Binding Cmr5, a type III-B CRISPR-associated protein from Lentisphaerota, posed a problem of mixed chemistry. The largely helical site placed greasy side chains, which favor burial, beside amides and charges, which need either water or a polar partner. An antibody Fv had to accommodate both.

All structures and binding outcomes here were computed, with no experiments behind them.

Target: MKNLDQIRAANALNAAQGNTFKGVNDGGIVKKVPTMIRENGFLGALAFACEKGKENKPKNGDHHKVFEVILLHLKDVAVVEVDGSSVDALMAHVVDQSSAKLREITAQSMAYLSYLRRFASKEDEA

Starting antibody: VH: QVQLVQSGAEVKKPGSSVKVSCKASGYNYKDVATNWVRQAPGQGLEYLGIILSEVGILNYNEKFKGRVTITADKSTSTAYMELSSLRSEDTAVYYCARLHLDLSSDPRFRQVWGQGTMVTVSS VL: DVVMTQSPLSLPVTLGQPASISCRSSQSIPPSQLYVPLYWFQQRPGQSPRRLIYQLSNRDSGVPDRFSGSGSGTDFTLKISRVEAEDVGVYYCMQSRDLSQTFGQGTKLEIK

In silico complex, binder last:
């Protein structure tokens, strides 16, 4: 069985391929989401990503994309059990979870994002 | 702009080891992932393993576990692949490559392959 | 390890005609909403390999739009809509789930 850090790195490397996060500051969005989670909590950052604009589409599409790949990772490691892959479904799931589970989801998401920011960012991390 | 420069060709005897180097040049930034691939004469590509040097994560092709060792020296931007207990079927061109950080519009992040290192195993 | 099996192994094609290369995995390559870690490589005669398609269907920079990738589960396909002389070479599929990369055995594309 692969260790958890290998799974995080594999999922982050695959998510960072090509143009997935290129559109905003050449990958800068992958740094903004961890900051928003630290400042506003996981639910606050997720709620921002879930905001709807025209035609029921995400108002903050770049943030929404980051939460899409977070959800894929969290499902892969069985931290969440969410049918489908929508960020709205992740929000519905998270609001029903205990404080302990929310802390687990937050910690697992931040650990994954530490790899994602390294792989998707153009600049080296110190 | 980014280049991967590999060490020169080697002739080895069965049972010995070979260590191939792969130096990244052209940019002064940390190499995120180095892949190792080989190709025997007239044959297909065969994956050996990967190192994510920034985070110290490794994975090897199961076929080569126990014989392959992949390392990196961050201070020189150089990755290494060592293959031990060499056999004649290990005769191949060995490539290093950067394949997973292709942010396609920026030439600094396009795929890059080393020039290849021919390793010949003969008695 | 996941075994990748290509078909055909040799593919003679007339210039201007379509070509199709199949790749089958021994285990399902789990689908993702955003990416499937399935890749296609080209190696022209005498050259290093190059990646053509990443994450199932995305063309790398500089790859002509006549190349397309598709598939799901265990069955994947590279298509060339109109073969050109520069397309001669060997084509490989590769899966990259969990950093455990494996190549198919290759398909040699030749012009009749």
């Amino acid at each position: 069985m692969k260790n958890l850090d290998q799974i995080r790195a594999a999922n982050a490397l695959n998510a960072a391929q090509g143009n997935t996060f290129k559109g905003v500051n050449d990958g800068g969005i992958v740094k903004k989401v961890p900051t928003m989670i630290r400042e506003n909590g996981f639910l606050g950052a997720l709620a921002f990503a879930c905001e709807k604009g025209k035609e029921n589409k995400p108002k903050n599409g770049d943030h929404h994309k980051v939460f899409e790949v977070i959800l894929l990772h969290l499902k892969d490691v069985a931290v969440v059990e969410v049918d489908g892959s929508s960020v709205d479904a992740l929000m519905a799931h998270v609001v029903d979870q205990s404080s302990a589970k929310l802390r687990e989801i937050t910690a697992q998401s931040m650990a994954y994002l530490s790899y994602l920011r390294r792989f998707a960012s153009k600049e080296d991390e110190a | 702009q980014v280049q991967l420069v590999q060490s020169g060709a080697e002739v080895k005897k069965p049972g010995s080891s070979v260590k191939v180097s792969c130096k990244a040049s052209g940019y002064n930034y940390k190499d995120v992932a180095t892949n190792w691939v080989r190709q025997a004469p007239g044959q297909g590509l065969e994956y050996l393993g990967i190192i994510l040097s920034e985070v110290g994560i490794l994975n090897y092709n199961e076929k080569f576990k126990g014989r392959v060792t992949i390392t990196a020296d961050k201070s020189t931007s150089t990755a290494y692949m060592e293959l031990s207990s060499l056999r004649s079927e290990d005769t191949a061109v060995y490539y290093c490559a950067r394949l997973h950080l292709d942010l396609s519009s920026d030439p600094r992040f396009r795929q890059v392959w080393g020039q290849g290192t021919m390793v010949t195993v003969s008695s | 390890d996941v075994v990748m099996t290509q078909s055909p192994l040799s593919l003679p094609v007339t210039l201007g005609q379509p070509a199709s290369i199949s790749c089958r995995s021994s285990q399902s390559i789990p689908p993702s909403q955003l990416y499937v870690p399935l890749y296609w490589f080209q190696q022209r005669p005498g050259q290093s390999p190059r990646r053509l398609i990443y994450q199932l269907s995305n063309r790398d920079s500089g790859v002509p739009d006549r190349f397309s990738g598709s598939g799901s589960g265990t069955d994947f396909t590279l298509k060339i809509s109109r073969v050109e002389a520069e397309d001669v070479g060997v084509y490989y599929c590769m899966q990259s789930r969990d950093l455990s990369q494996t190549f198919g055995q290759g398909t040699k594309l030749e012009i009749k």

Numbering runs sequentially along each chain. Antibody residues are marked heavy or light, and unmarked ones belong to Cmr5. Each mutant was compared with the reference, the best design so far, initially the starting antibody.

The first mutant carried light S100->Q, at a serine with no lasting target contact. Its predicted binding was far weaker than the reference's. No reliable bound arrangement emerged, and the serine's contacts offered no explanation.

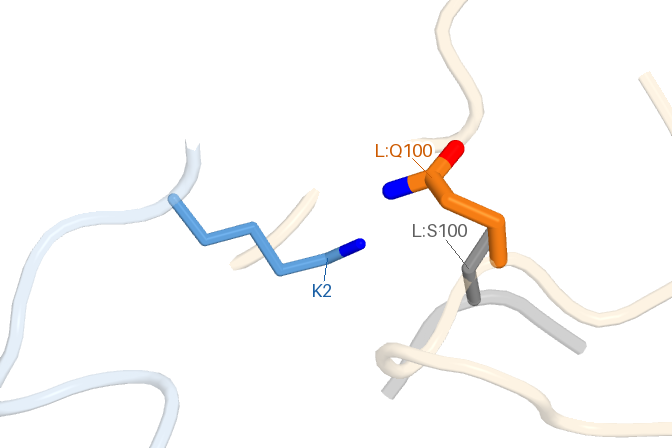
Light S100->Q near target K2, with the old side chain gray, the new one orange and target residues blue. Dashes in these pictures mark polar contacts in a single prediction; the description keeps to bonds found in a majority of the models.

Heavy V55->E came with heavy D102->S. The valine had rested against Y115 and R118, while the aspartate had grazed G18. These swaps were predicted to leave a much weaker binder, with no dependable placement. Burying a charge where valine had packed may have been costly, but either swap could have been responsible.

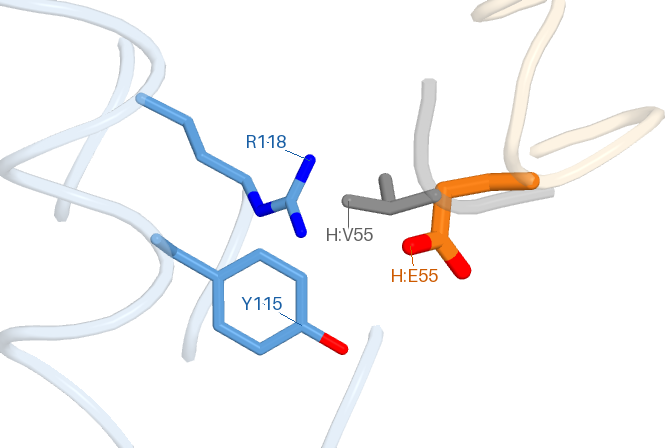
Heavy V55->E beside target Y115 and R118.

Heavy K30->Y and light L34->D replaced a lysine that skimmed D124 and a leucine nestled against E68, V69 and L72. The pair was likely very detrimental to binding. New contacts could not be assigned, though aspartate seemed a poor substitute for leucine on that largely nonpolar patch.

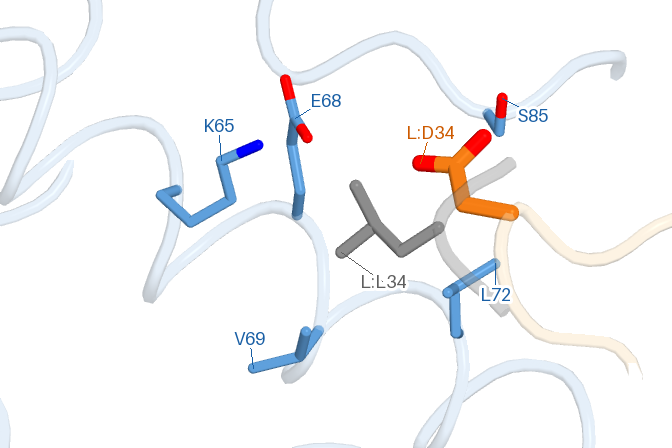
Light L34->D among target E68, V69, L72 and S85.

Light P37->Q changed a proline that only brushed N14. The computed affinity trailed the reference's by a wide margin, and the complex was uncertain. Proline restricts the backbone, so it may have braced the loop carrying light L34 and light Y35.

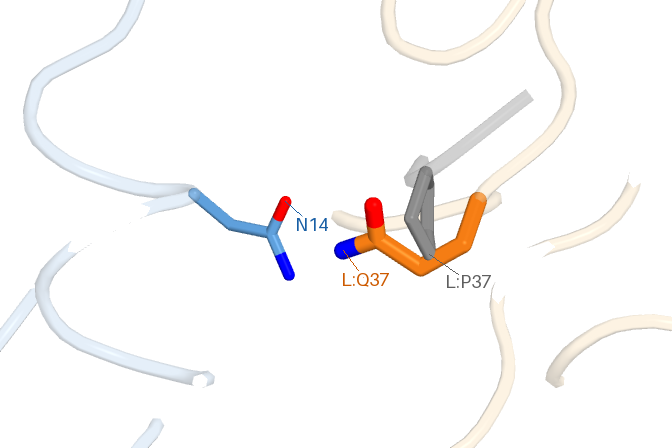
Light P37->Q near target N14.

Light Y39->W and light L99->I altered a tyrosine hydrogen-bonded to N14 and a leucine lying against A10. In this mutant, modelled binding was far weaker, without a trustworthy pose. Losing the hydroxyl or moving the aliphatic branch point could each have spoiled the fit.

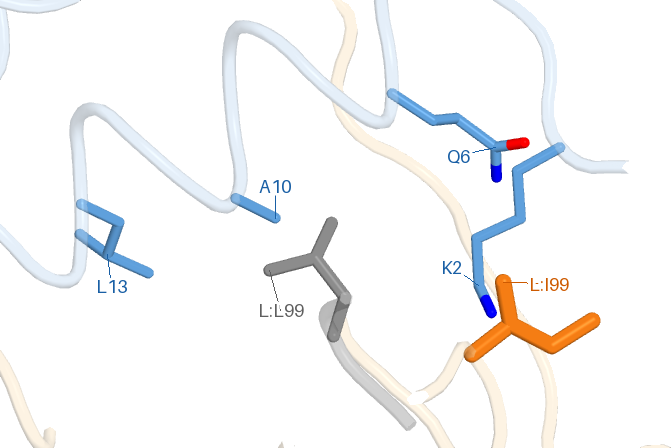
Light L99->I with target K2, Q6, A10 and L13.

Heavy D102->H replaced the aspartate at the edge of G18. The swap was expected to leave a much poorer binder, and no convincing complex formed. So faint a contact hardly explained this, though the aspartate might have helped shape its own loop.

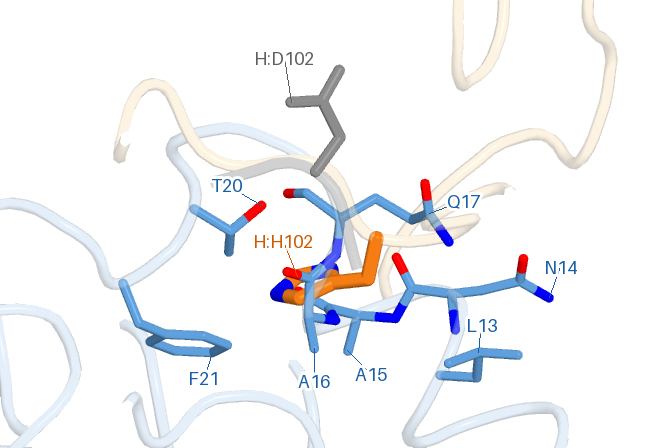
Heavy D102->H near target L13 through Q17.

Light Q55->E changed a glutamine that leaned on Q17 and hydrogen-bonded to the backbone of N14. It was likely to harm binding severely, and the bound geometry was unresolved. Glutamate has nearly the same shape but normally cannot donate a hydrogen bond, which plausibly broke the backbone link.

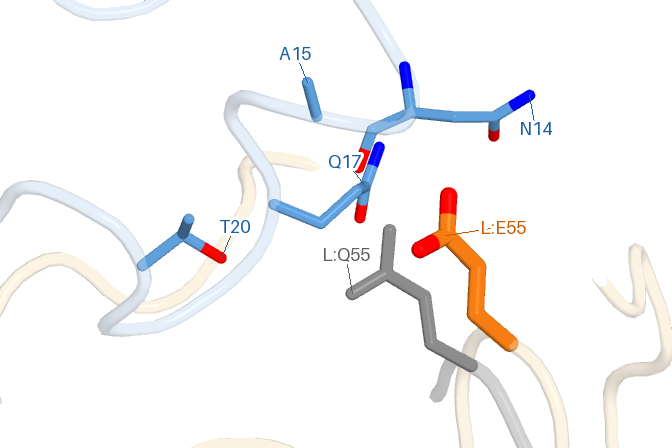
Light Q55->E with target N14, A15, Q17 and T20.

Heavy N28->S, at a residue just reaching D124, accompanied light Y39->E, at the tyrosine bonded to N14. Predicted affinity fell far below the reference's, leaving no credible contacts to inspect. Both replacements of light Y39 had now fared badly, hinting that the tyrosine mattered, although neither was tested alone.

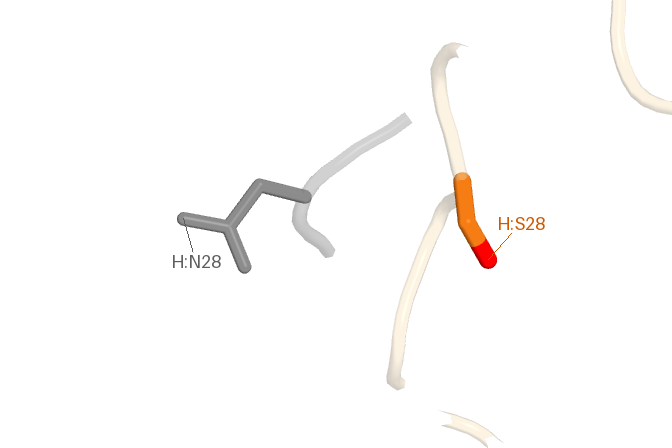
Heavy N28->S, with no target residue close enough to draw.

Heavy K30->N and heavy L99->F changed residues in glancing contact with D124 and Q17, respectively. The mutant's computed hold on Cmr5 was much weaker, and its position was unclear. The lost charge or the bulkier ring might have been to blame.

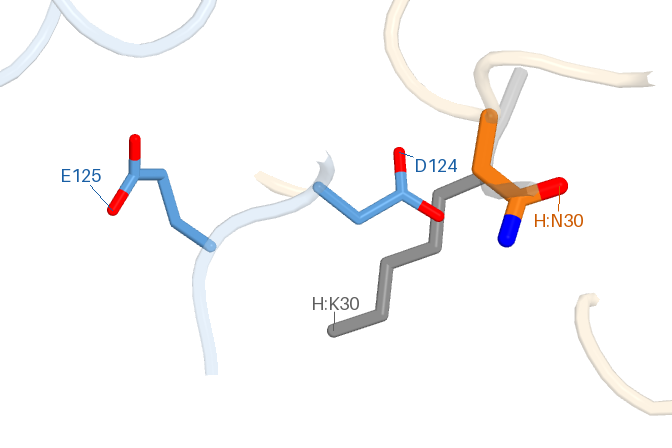
Heavy K30->N near target D124 and E125.

Heavy R108->Q replaced an arginine that brushed K122. The swap was predicted to leave a stronger binder, and this mutant became the reference. The glutamine made no persistent target contact, and light Y54 lost its packing against Q17. With no new contact to credit, a reasonable inference was relief of repulsion between the arginine and K122.

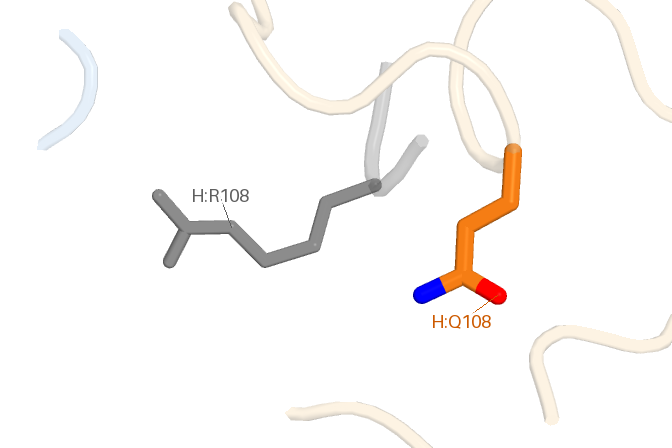
Heavy R108->Q, with no target residue close enough to draw.

Heavy D102->S was then made alone on the new reference, where the aspartate had no consistent target contact. It was likely highly detrimental, and gave no reliable complex. Every mutant lacking this aspartate had suffered, suggesting an indirect role in loop shape or charge balance.

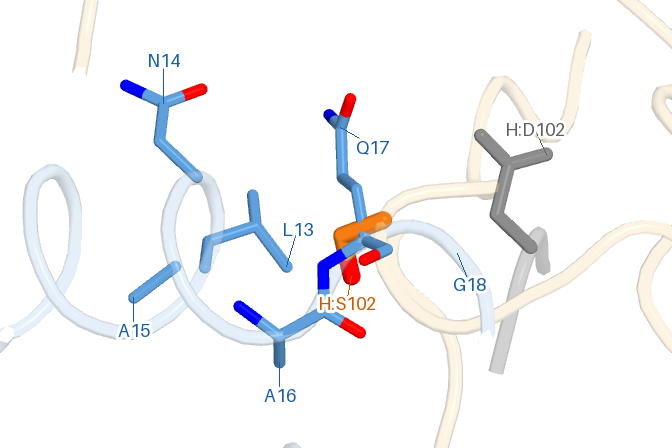
Heavy D102->S near target L13 through G18.

Heavy I57->V and heavy H100->L changed an isoleucine lying across D5, Q6 and A9 and a histidine resting on L13. The predicted affinity far exceeded the reference's, so both swaps were carried forward. The valine kept Q6 and A9, while the leucine had no stable target contact.

The antibody also shifted. Heavy L99 settled onto L13 and Q17, and heavy F109 onto A16. Light D98 escaped the like charge of D76, while light Y39 lost a hydrogen bond to Q17. The gain probably came from this reseating, with better packing and less repulsion, though neither swap could be credited alone.

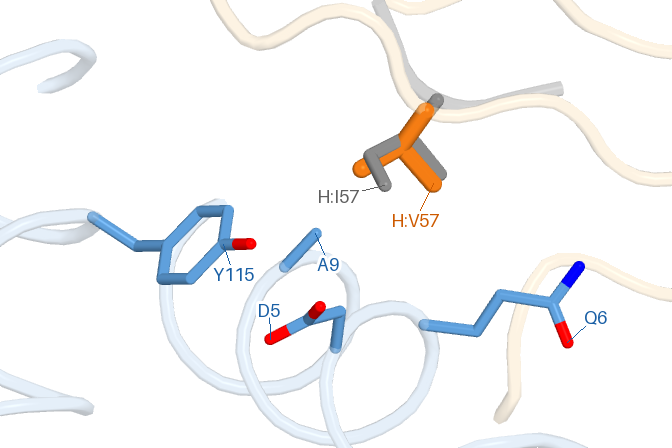
Heavy I57->V with target D5, Q6, A9 and Y115.

Heavy L99->W and light S96->A replaced the leucine now covering L13 and Q17 and a serine grazing N14. Modelled binding was far weaker than in the reference. Both new residues kept the old partners, but the antibody moved. Light Y39 regained its bond to Q17, heavy V57 lost Q6, and light Q55 lost a hydrogen bond to the G18 backbone. Together with the earlier phenylalanine, this suggested that aromatic rings were too bulky at heavy position 99, although both came with another swap.

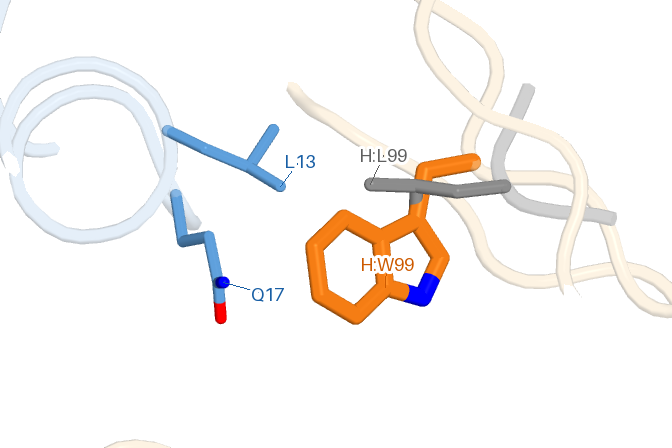
Heavy L99->W beside target L13 and Q17.

Heavy E54->D came with light D98->T. The glutamate had formed a salt bridge and a backbone hydrogen bond with R118 while sitting near the like-charged D124, and light D98 had skimmed K2 and A10. The swaps were predicted to leave a much weaker binder, whose placement was uncertain. A shorter acid may have struggled to reach R118, but the threonine's part was unknown.

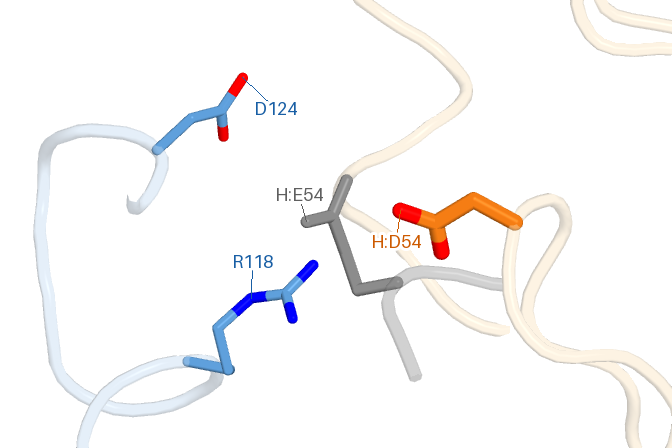
Heavy E54->D near target R118 and D124.

The best design overall combined heavy I57->V, heavy H100->L and heavy R108->Q. It was predicted to bind far better than the starting antibody, with moderate confidence in its interface.

Final antibody: VH: QVQLVQSGAEVKKPGSSVKVSCKASGYNYKDVATNWVRQAPGQGLEYLGIILSEVGVLNYNEKFKGRVTITADKSTSTAYMELSSLRSEDTAVYYCARLLLDLSSDPQFRQVWGQGTMVTVSS VL: DVVMTQSPLSLPVTLGQPASISCRSSQSIPPSQLYVPLYWFQQRPGQSPRRLIYQLSNRDSGVPDRFSGSGSGTDFTLKISRVEAEDVGVYYCMQSRDLSQTFGQGTKLEIK

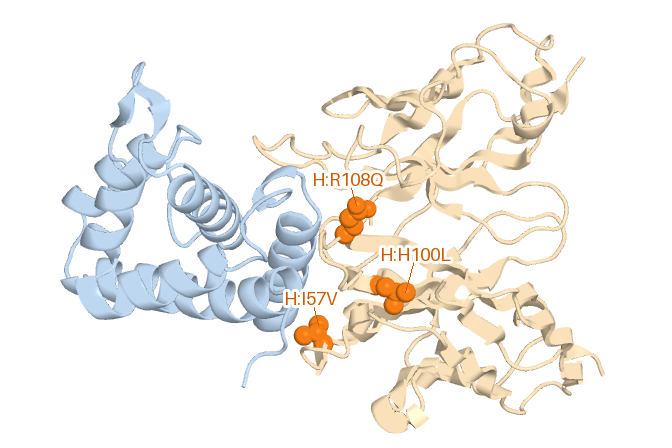
The final complex, with Cmr5 pale blue, the antibody pale orange and the changed side chains as orange spheres.

For this target, the predictions favored aliphatic side chains against the helices: heavy V32, heavy L52 and heavy V55 around F119, heavy V57 on Q6 and A9, heavy L99 on L13, light L99 on A10, and light L34 on V69 and L72. Aromatic packing came from light Y35 and heavy F109. The polar anchors included an amide at light Q55 for the target backbone, an acid at heavy E54 for R118, and positive charges at heavy K30 and light R97 for D124 and D76.

The predictions also favored keeping heavy D102, light P37 and light S100 despite their scant contacts, and neutral glutamine over arginine at heavy position 108. They argued against an acid at light position 55. More tentatively, since those swaps came in pairs, they discouraged acids on the nonpolar patches, aromatic bulk at heavy position 99, replacing light Y39 and shortening heavy E54.